Designing a nanobody against SdhE

The target is FAD assembly factor SdhE from Sulfurovum sp. FS06-10, or possibly one domain of it: MRKLIKPLKSEEQLHEILKVKLTKKEFKILNNWAKNEVLADLLMKLNIDEERYGVIASTLIKKLNQEKLKQLIMIN

The starting binder is a nanobody (VHH), numbered sequentially along its chain: QVQLVESGGALVQPGGSLRLSCAASGFTSSIYVARWYRQAPGKEREWVAGMVVVISFTSYEDSVKGRFTISRDDARNTVYLQMNSLKPEDTAVYYCNVFGGRNYWGQGTQVTVSS

Computed backbone of the complex, before any changes:
């Protein structure tokens, strides 16, 4: 009986999903993208260099694209 | 040439609502991030809300959380800021910021909350 889906706050649901799927560093980078903090400050907070940031950010992008595809499939 | 044009700023009473719009044109690449900033007289520009577009991930400054909502119309290439329960401290010029290869800024729209 799944004809009626009780509406939930989509933002809260998405945040919970991402906290499970992403590492702490990945989630902090995602928030930085939303806020546009200076990259140097972010790297210092995460204790990583630019090379390591590039690796983590690439993985984060892949995970976000996978979740986007899941959302599109669920809508249809 | 890329342009961002904000609109929707007005004079409202405390407790009122406004919806700001940011119409984006001239982009040749995908928009990855959309943000709203504000600047009150005599203060530095501060971040209000942002969205990572690929997954519609949103984040908010603590003082607006629960009152403001950032959203995007994919078809119209327009970013919105719905502002509810407005307070006098929300008085500011609101700026749209978009990242799509570079950061772009609009010229701003004035929001005044006063009785």
């Amino acid at each position: 009986m799944r004809k009626l889906i009780k509406p939930l706050k989509s933002e809260e649901q998405l945040h919970e999903i991402l906290k499970v799927k992403l590492t702490k560093k990945e989630f902090k980078i995602l928030n930085n993208w939303a806020k546009n903090e200076v990259l140097a400050d972010l790297l210092m907070k995460l204790n990583i260099d630019e090379e390591r940031y590039g690796v983590i950010a690439s993985t984060l992008i892949k995970k976000l694209n996978q979740e986007k595809l899941k959302q599109l499939i669920m809508i249809n | 040439q890329v342009q961002l044009v904000e609109s929707g700023g007005a004079l409202v009473q405390p407790g009122g609502s406004l919806r700001l719009s940011c119409a984006a044109s001239g982009f040749t690449s995908s928009i990855y991030v959309a943000r709203w900033y504000r600047q009150a007289p005599g203060k530095e520009r501060e971040w209000v809300a942002g969205m990572v577009v690929v997954i519609s991930f949103t984040s908010y400054e603590d003082s607006v959380k629960g009152r403001f909502t950032i959203s995007r119309d994919d078809a119209r290439n327009t970013v919105y800021l719905q502002m509810n329960s407005l307070k006098p401290e929300d008085t500011a010029v609101y700026y749209c910021n978009v990242f799509g290869g570079r950061n772009y800024w609009g010229q701003g729209t004035q929001v005044t909350v006063s009785s």

The site is mostly helical. It includes target Glu11, Leu14, His15 and Leu18, a stretch from Phe27 to the loop residue Asn36, and another from Ile61 to Gln71. The starting nanobody meets it mainly through CDR2, with help from CDR1 and the framework. All structures and binding outcomes here are computed, and none comes from an experiment. Every substitution is in the binder.

1. The first design combines p.Arg35Pro in CDR1 with p.Gly50Pro in CDR2. Arg35 hydrogen-bonds to the backbone of target Trp33 and Ala34 and lies against Ala34 and Asn36, while Gly50 only grazes Ala34. Predicted affinity is far lower than at the start, and no reliable pose emerges. Proline cannot donate hydrogen bonds, and either ring could distort the binder's backbone.

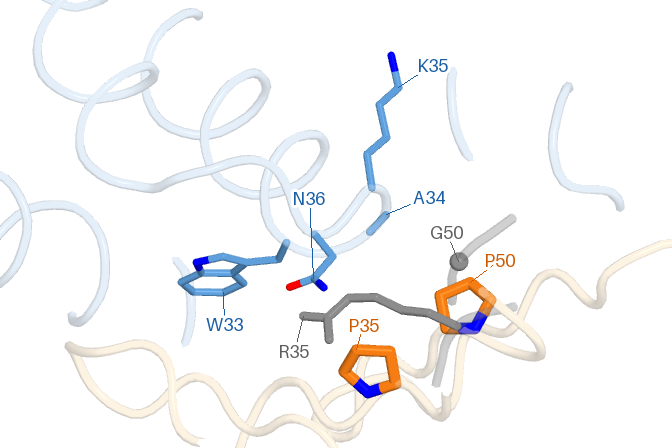
The p.Arg35Pro and p.Gly50Pro substitutions near target Trp33 to Asn36, with old side chains gray, new ones orange and target residues blue. These views use one predicted model apiece and draw its polar contacts as dashes; the text counts only contacts that most of the models share.

2. Returning to the starting sequence, p.Arg35Tyr alone replaces the same hydrogen-bonding arginine. This is predicted to strengthen binding and becomes the best design so far. Tyr35 keeps the bond to the target's Trp33 backbone and rests on Ala34 and Asn36. Binder Tyr37 switches its hydrogen bond from target Lys35 to Asn36, and Ser59 trades a bond to target Asn31 for contact with Lys35. A rigid ring with a polar tip may suit this surface better than a flexible, charged chain.

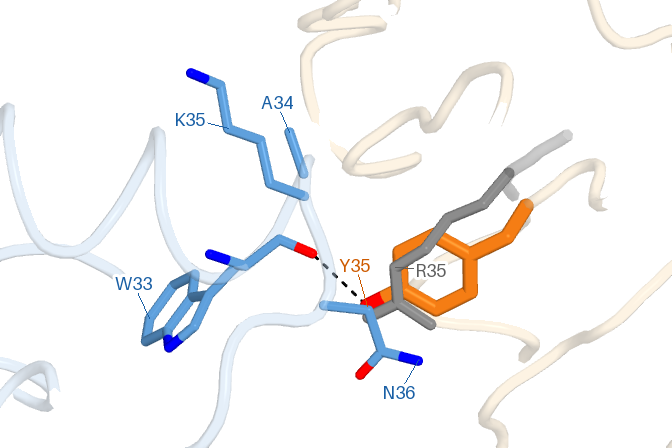
The p.Arg35Tyr substitution beside target Trp33, Ala34, Lys35 and Asn36.

3. Next, p.Tyr35Glu replaces that ring, and p.Val54Thr alters a CDR2 residue touching target Leu64. The pair is expected to hurt greatly, leaving the binder's placement uncertain. Glutamate cannot donate a bond to a backbone carbonyl, and threonine brings a hydroxyl to a nonpolar contact, so either could be responsible.

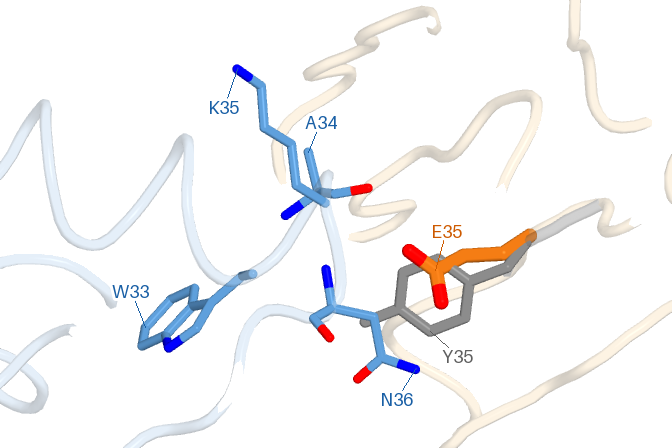
The p.Tyr35Glu substitution, laid onto the earlier design's pose, near target Trp33 to Asn36.

4. This design carries p.Tyr32Leu, p.Tyr35Arg and p.Ile55Val. Tyr32 has no lasting contact, Tyr35 lies against target Ala34 and Asn36, and Ile55 touches target Glu67 and Lys68. Predicted affinity is lower. Arg35 keeps the backbone bond but loses Ala34, Val55 shifts to target Leu64 and Ile73, and Leu32 stays clear of the target. Design 2 suggests that restoring arginine explains at least part of the loss.

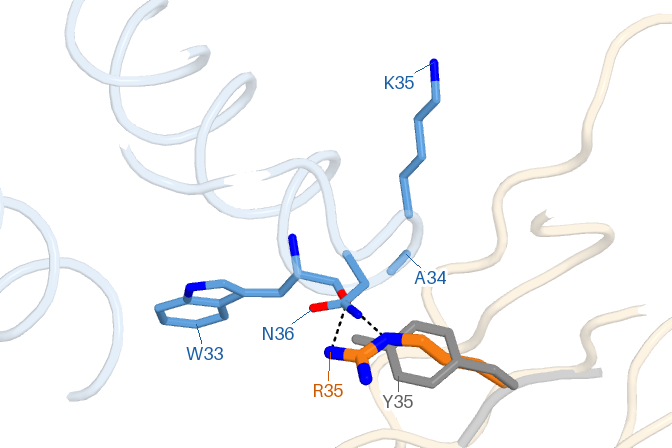
The p.Tyr35Arg substitution beside target Trp33, Ala34, Lys35 and Asn36.

5. Two CDR2 residues change in p.Phe57Thr and p.Ser59Trp. Phe57 nestles among target Leu18, Phe27, Leu30, Asn31 and Ala34, and Ser59 touches target Lys35. Together they are predicted to weaken binding severely, with no convincing complex. Threonine probably leaves a largely hydrophobic pocket underfilled, and tryptophan may crowd its rim.

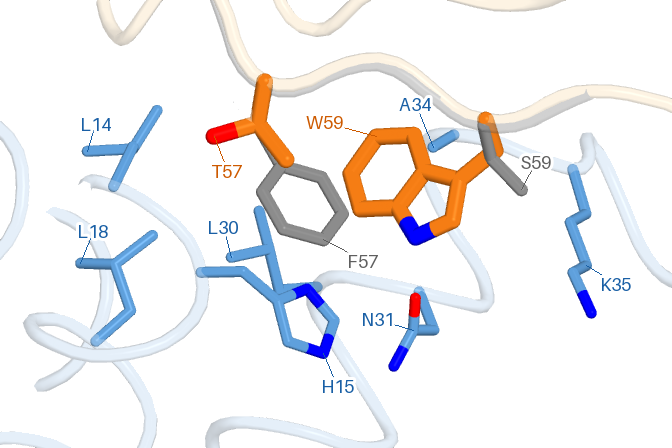
The p.Phe57Thr and p.Ser59Trp substitutions, laid onto the earlier design's pose, near target Leu18, Leu30, Asn31 and Lys35.

6. Here p.Tyr32Leu, at a position without steady contact, accompanies p.Val54Ile, where valine meets target Leu64. The combination is expected to help and becomes the best design so far. Ile54 reaches target Asn65 as well as Leu64, while Leu32 makes no lasting contact. Isoleucine's extra carbon plausibly improves the fit against this helix, although neither substitution is tried alone.

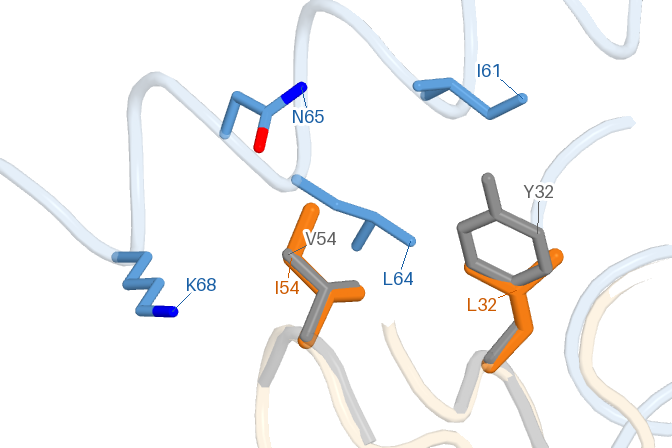
The p.Val54Ile and p.Tyr32Leu substitutions, with target Ile61, Leu64, Asn65 and Lys68.

7. The next pair is p.Ile55Thr and p.Ser59Asn. Ile55 now contacts target Leu14, Leu64, Glu67 and Lys68, and Ser59 still adjoins target Lys35. Predicted affinity falls sharply, and the pose cannot be trusted. A hydroxyl may be unwelcome between the target's leucines, or asparagine may fit poorly in place of serine.

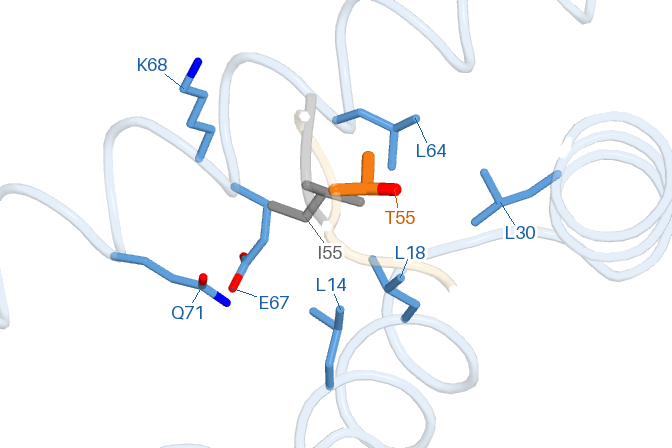
The p.Ile55Thr substitution, laid onto the earlier design's pose, among target Leu14, Leu64, Glu67 and Lys68.

8. Now p.Ile55Thr appears with p.Tyr35Trp and p.Gly50Thr. Besides the isoleucine by the target's leucines, these replace the tyrosine bonded to target Trp33 and the glycine skimming target Ala34. The set is expected to hurt badly and yields no dependable pose. Thr55 is shared with design 7, but added bulk near Ala34 is also a possible cause.

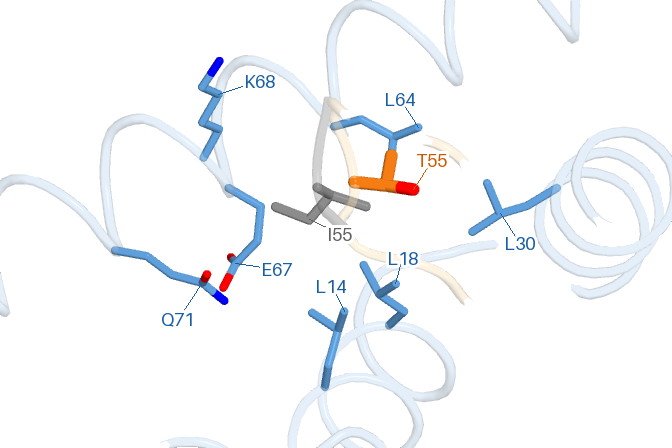
The p.Ile55Thr substitution, laid onto the earlier design's pose, with target Leu14, Leu64, Glu67 and Lys68 nearby.

9. This design brings together p.Tyr35Lys, p.Ser56Gly and p.Phe57Tyr. Tyr35 covers target Ala34 and Asn36, Ser56 brushes target Leu14, and Phe57 fills its pocket, now also touching target His15. Predicted affinity is much lower. Lys35 bonds to the backbone of the target's own Lys35 but loses the tyrosine's contacts, and Gly56 still only brushes Leu14. Tyr57 gains a hydrogen bond to target Asn31 yet leaves His15 and Phe27. Framework Trp47 and Tyr60 lose their bonds to target Ala34 and Glu11, suggesting that the interface has shifted.

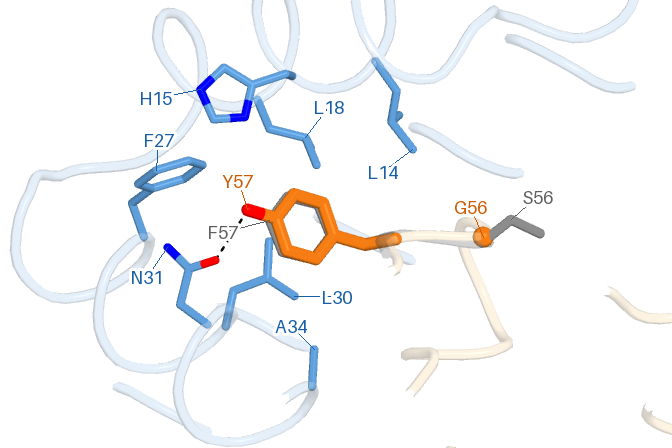
The p.Phe57Tyr and p.Ser56Gly substitutions near target Leu14, His15, Phe27 and Asn31.

10. On its own, p.Ile55Tyr replaces the side chain lying between target Leu14, Leu64, Glu67 and Lys68. It is predicted to weaken binding greatly, and the model finds no credible arrangement. The space between these helices probably suits a compact aliphatic group better than a long ring with a polar tip.

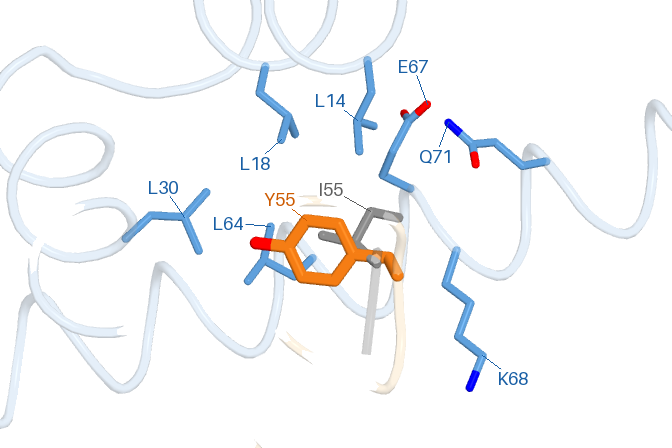
The p.Ile55Tyr substitution, laid onto the earlier design's pose, among target Leu14, Leu64, Glu67 and Lys68.

11. CDR2 receives p.Met51Leu, p.Phe57Leu and p.Ser59Thr. Met51 has only a glancing contact with target Ala34, Phe57 occupies the pocket by target Phe27, and Ser59 meets target Lys35. Although chemically conservative, the changes give far lower predicted affinity and no settled pose. Leucine may not reproduce the broad face of Phe57, but the other substitutions could matter as much.

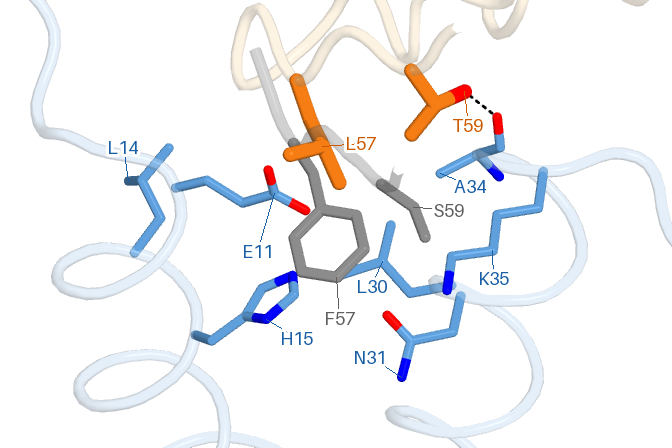
The p.Phe57Leu and p.Ser59Thr substitutions near target His15, Leu30, Asn31 and Lys35.

12. With p.Ser59Pro, only the serine touching target Lys35 changes. This is expected to hurt severely, and the binder cannot be placed with confidence. Since the lost contact is modest, a likelier cause is that proline, lacking a backbone NH, disturbs the strand between binder Thr58 and Tyr60, which both reach target Glu11.

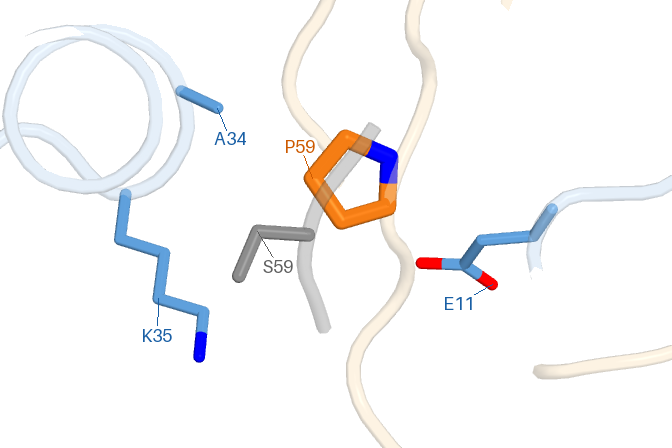
The p.Ser59Pro substitution near target Glu11, Ala34 and Lys35.

13. The substitutions p.Val33Ala, p.Val53Leu and p.Phe99Leu fall in CDR1, CDR2 and CDR3, respectively. Val33 grazes target Trp33, and the others make no steady contact. Predicted affinity is higher, making this the best design so far. The new side chains themselves touch little: Ala33 skims Trp33, Leu99 skims target Asn36, and Leu53 stays clear. However, binder Leu32 now meets Trp33, Ile54 reaches target Ile61, and Asn97 hydrogen-bonds to Asn36. The benefit seems indirect, perhaps from better-seated loops, and cannot be assigned to one substitution.

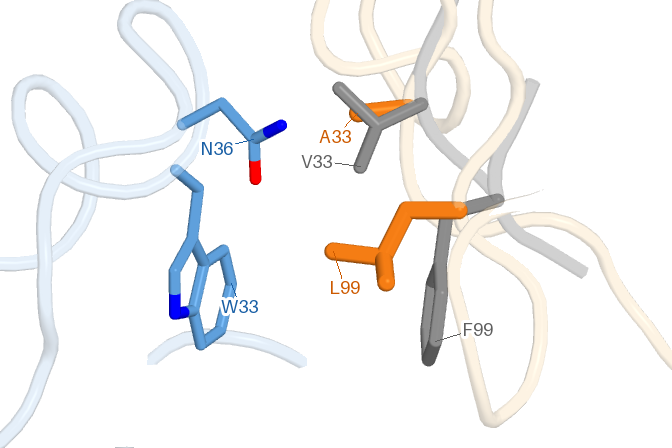
The p.Val33Ala and p.Phe99Leu substitutions beside target Trp33 and Asn36.

14. Next come p.Tyr35Met and p.Ser59Tyr. Tyr35 both bonds to and rests on target Trp33, while Ser59 contacts target Lys35. The pair is predicted to weaken binding considerably. Met35 touches target Ala34, Lys35 and Asn36 but cannot make the backbone bond, and Tyr59 adds contact with target His15. Binder Thr58 and Tyr60 lose contacts with target Glu11, and Tyr37 bonds to the target's Lys35 backbone instead of Asn36. The new packing apparently does not repay these losses.

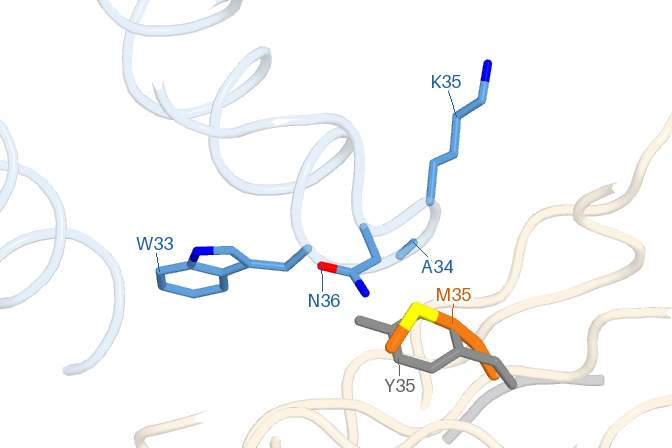
The p.Tyr35Met substitution beside target Trp33, Ala34, Lys35 and Asn36.

15. In p.Phe57Asn and p.Asn103Tyr, the residues replaced are the ring in the target's hydrophobic pocket and a CDR3 asparagine that now hydrogen-bonds to target Asn36. Predicted affinity drops steeply, with no reliable complex. A small amide is probably a poor partner for target Leu18, Phe27 and Leu30, and losing the Asn36 bond may add to the cost.

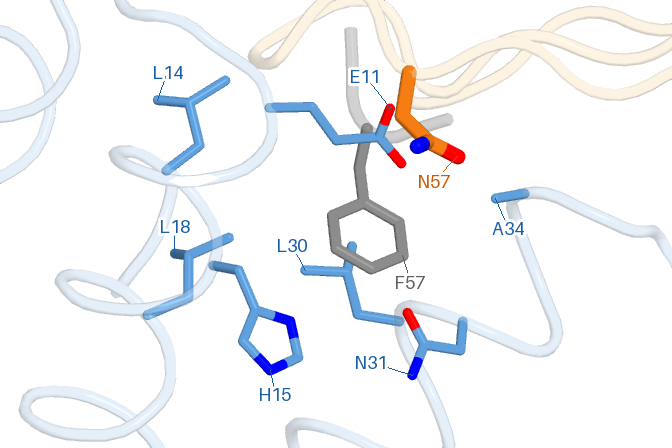
The p.Phe57Asn substitution near target His15, Leu18, Leu30 and Asn31.

16. Alone, p.Ile55Val shortens the side chain touching target Leu14, Glu67 and Lys68. Predicted affinity is about the same, so isoleucine is retained. Val55 keeps Leu14 and Lys68 and exchanges Glu67 for Leu64, while binder Ser59 loses contact with target Lys35. Either branched, nonpolar residue seems to fit, which makes valine a less likely cause of the loss in design 4.

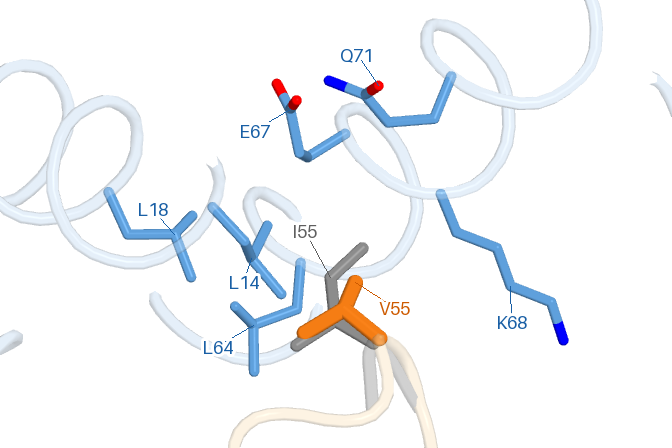
The p.Ile55Val substitution among target Leu14, Leu64, Glu67 and Lys68.

17. The substitution p.Leu32Ile exchanges the leucine resting on target Trp33 for its isomer. It is expected to hurt. Ile32 makes no lasting contact, perhaps because branching closer to the backbone keeps it from reaching the tryptophan.

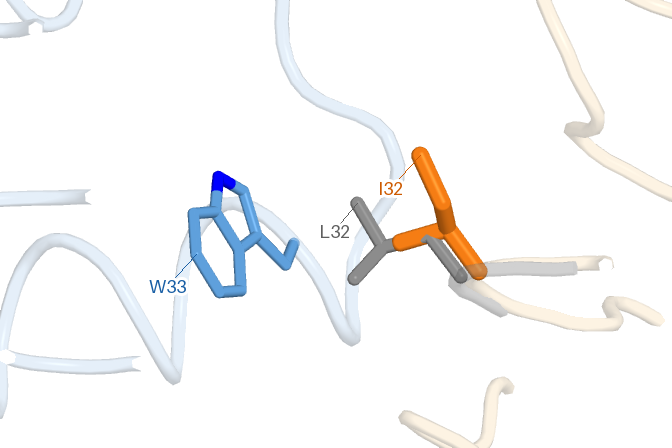
The p.Leu32Ile substitution beside target Trp33.

18. This design pairs p.Val52Leu with p.Asn103Thr. Val52 sits against target Leu30, Trp33 and Ala34, and Asn103 bonds to target Asn36. Predicted affinity is far lower. Leu52 keeps the same neighbours, but Thr103 loses the bond, and binder Leu32, Ile54 and Ser59 part from target Trp33, Ile61 and Lys35, respectively. The larger leucine may push the surfaces apart, though the missing bond could also explain the result.

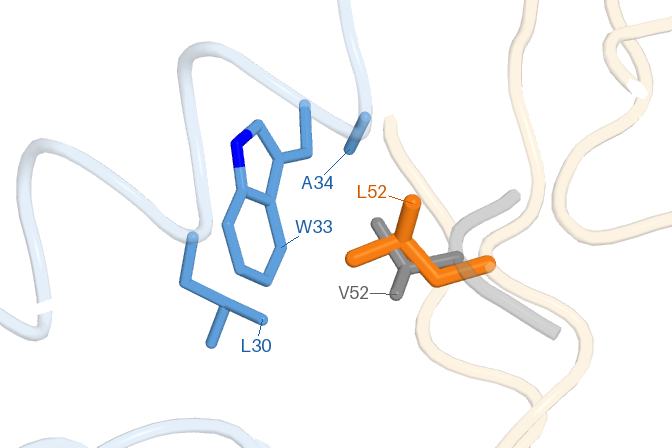
The p.Val52Leu substitution against target Leu30, Trp33 and Ala34.

The best design overall is design 13, which carries p.Tyr32Leu, p.Val33Ala, p.Arg35Tyr, p.Val53Leu, p.Val54Ile and p.Phe99Leu. Its interface is modelled with confidence, and its predicted affinity is far higher than at the start: QVQLVESGGALVQPGGSLRLSCAASGFTSSILAAYWYRQAPGKEREWVAGMVLIISFTSYEDSVKGRFTISRDDARNTVYLQMNSLKPEDTAVYYCNVLGGRNYWGQGTQVTVSS

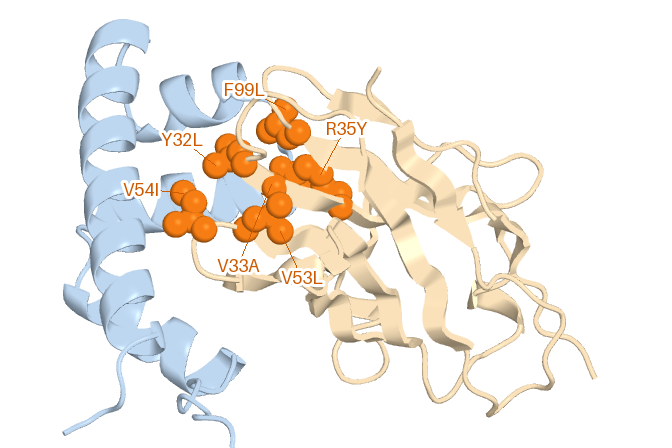
The whole final complex, with the target pale blue, the binder pale orange and side chains that differ from the start as orange spheres.

Against this target, the predictions favor a closely fitted, nonpolar CDR2. Binder Phe57 fills the pocket around target Leu18, Phe27 and Leu30, and Val52 lies against target Leu30, Trp33 and Ala34. Ile54 follows target Ile61, Leu64 and Asn65, while isoleucine or valine at position 55 fits by target Leu14 and Lys68. In CDR1, the predictions favor Leu32 against target Trp33, and Tyr35, which combines a ring with a hydrogen bond to that residue's backbone. Polar groups complete the interface: binder Thr58 and Tyr60 bond to target Glu11, and Tyr37, Asn97 and Asn103 bond to target Asn36. Binder Trp47 and the small Ser59 rest on target Lys35.

Single substitutions argue against tyrosine at binder position 55, proline at 59, isoleucine at 32 and arginine at 35. Predicted affinity also falls in every design that replaces Phe57, Val52 or Asn103, introduces Thr55, or enlarges Gly50 or Ser59. Apart from the proline at 59, those changes always come with others, so their individual costs remain uncertain.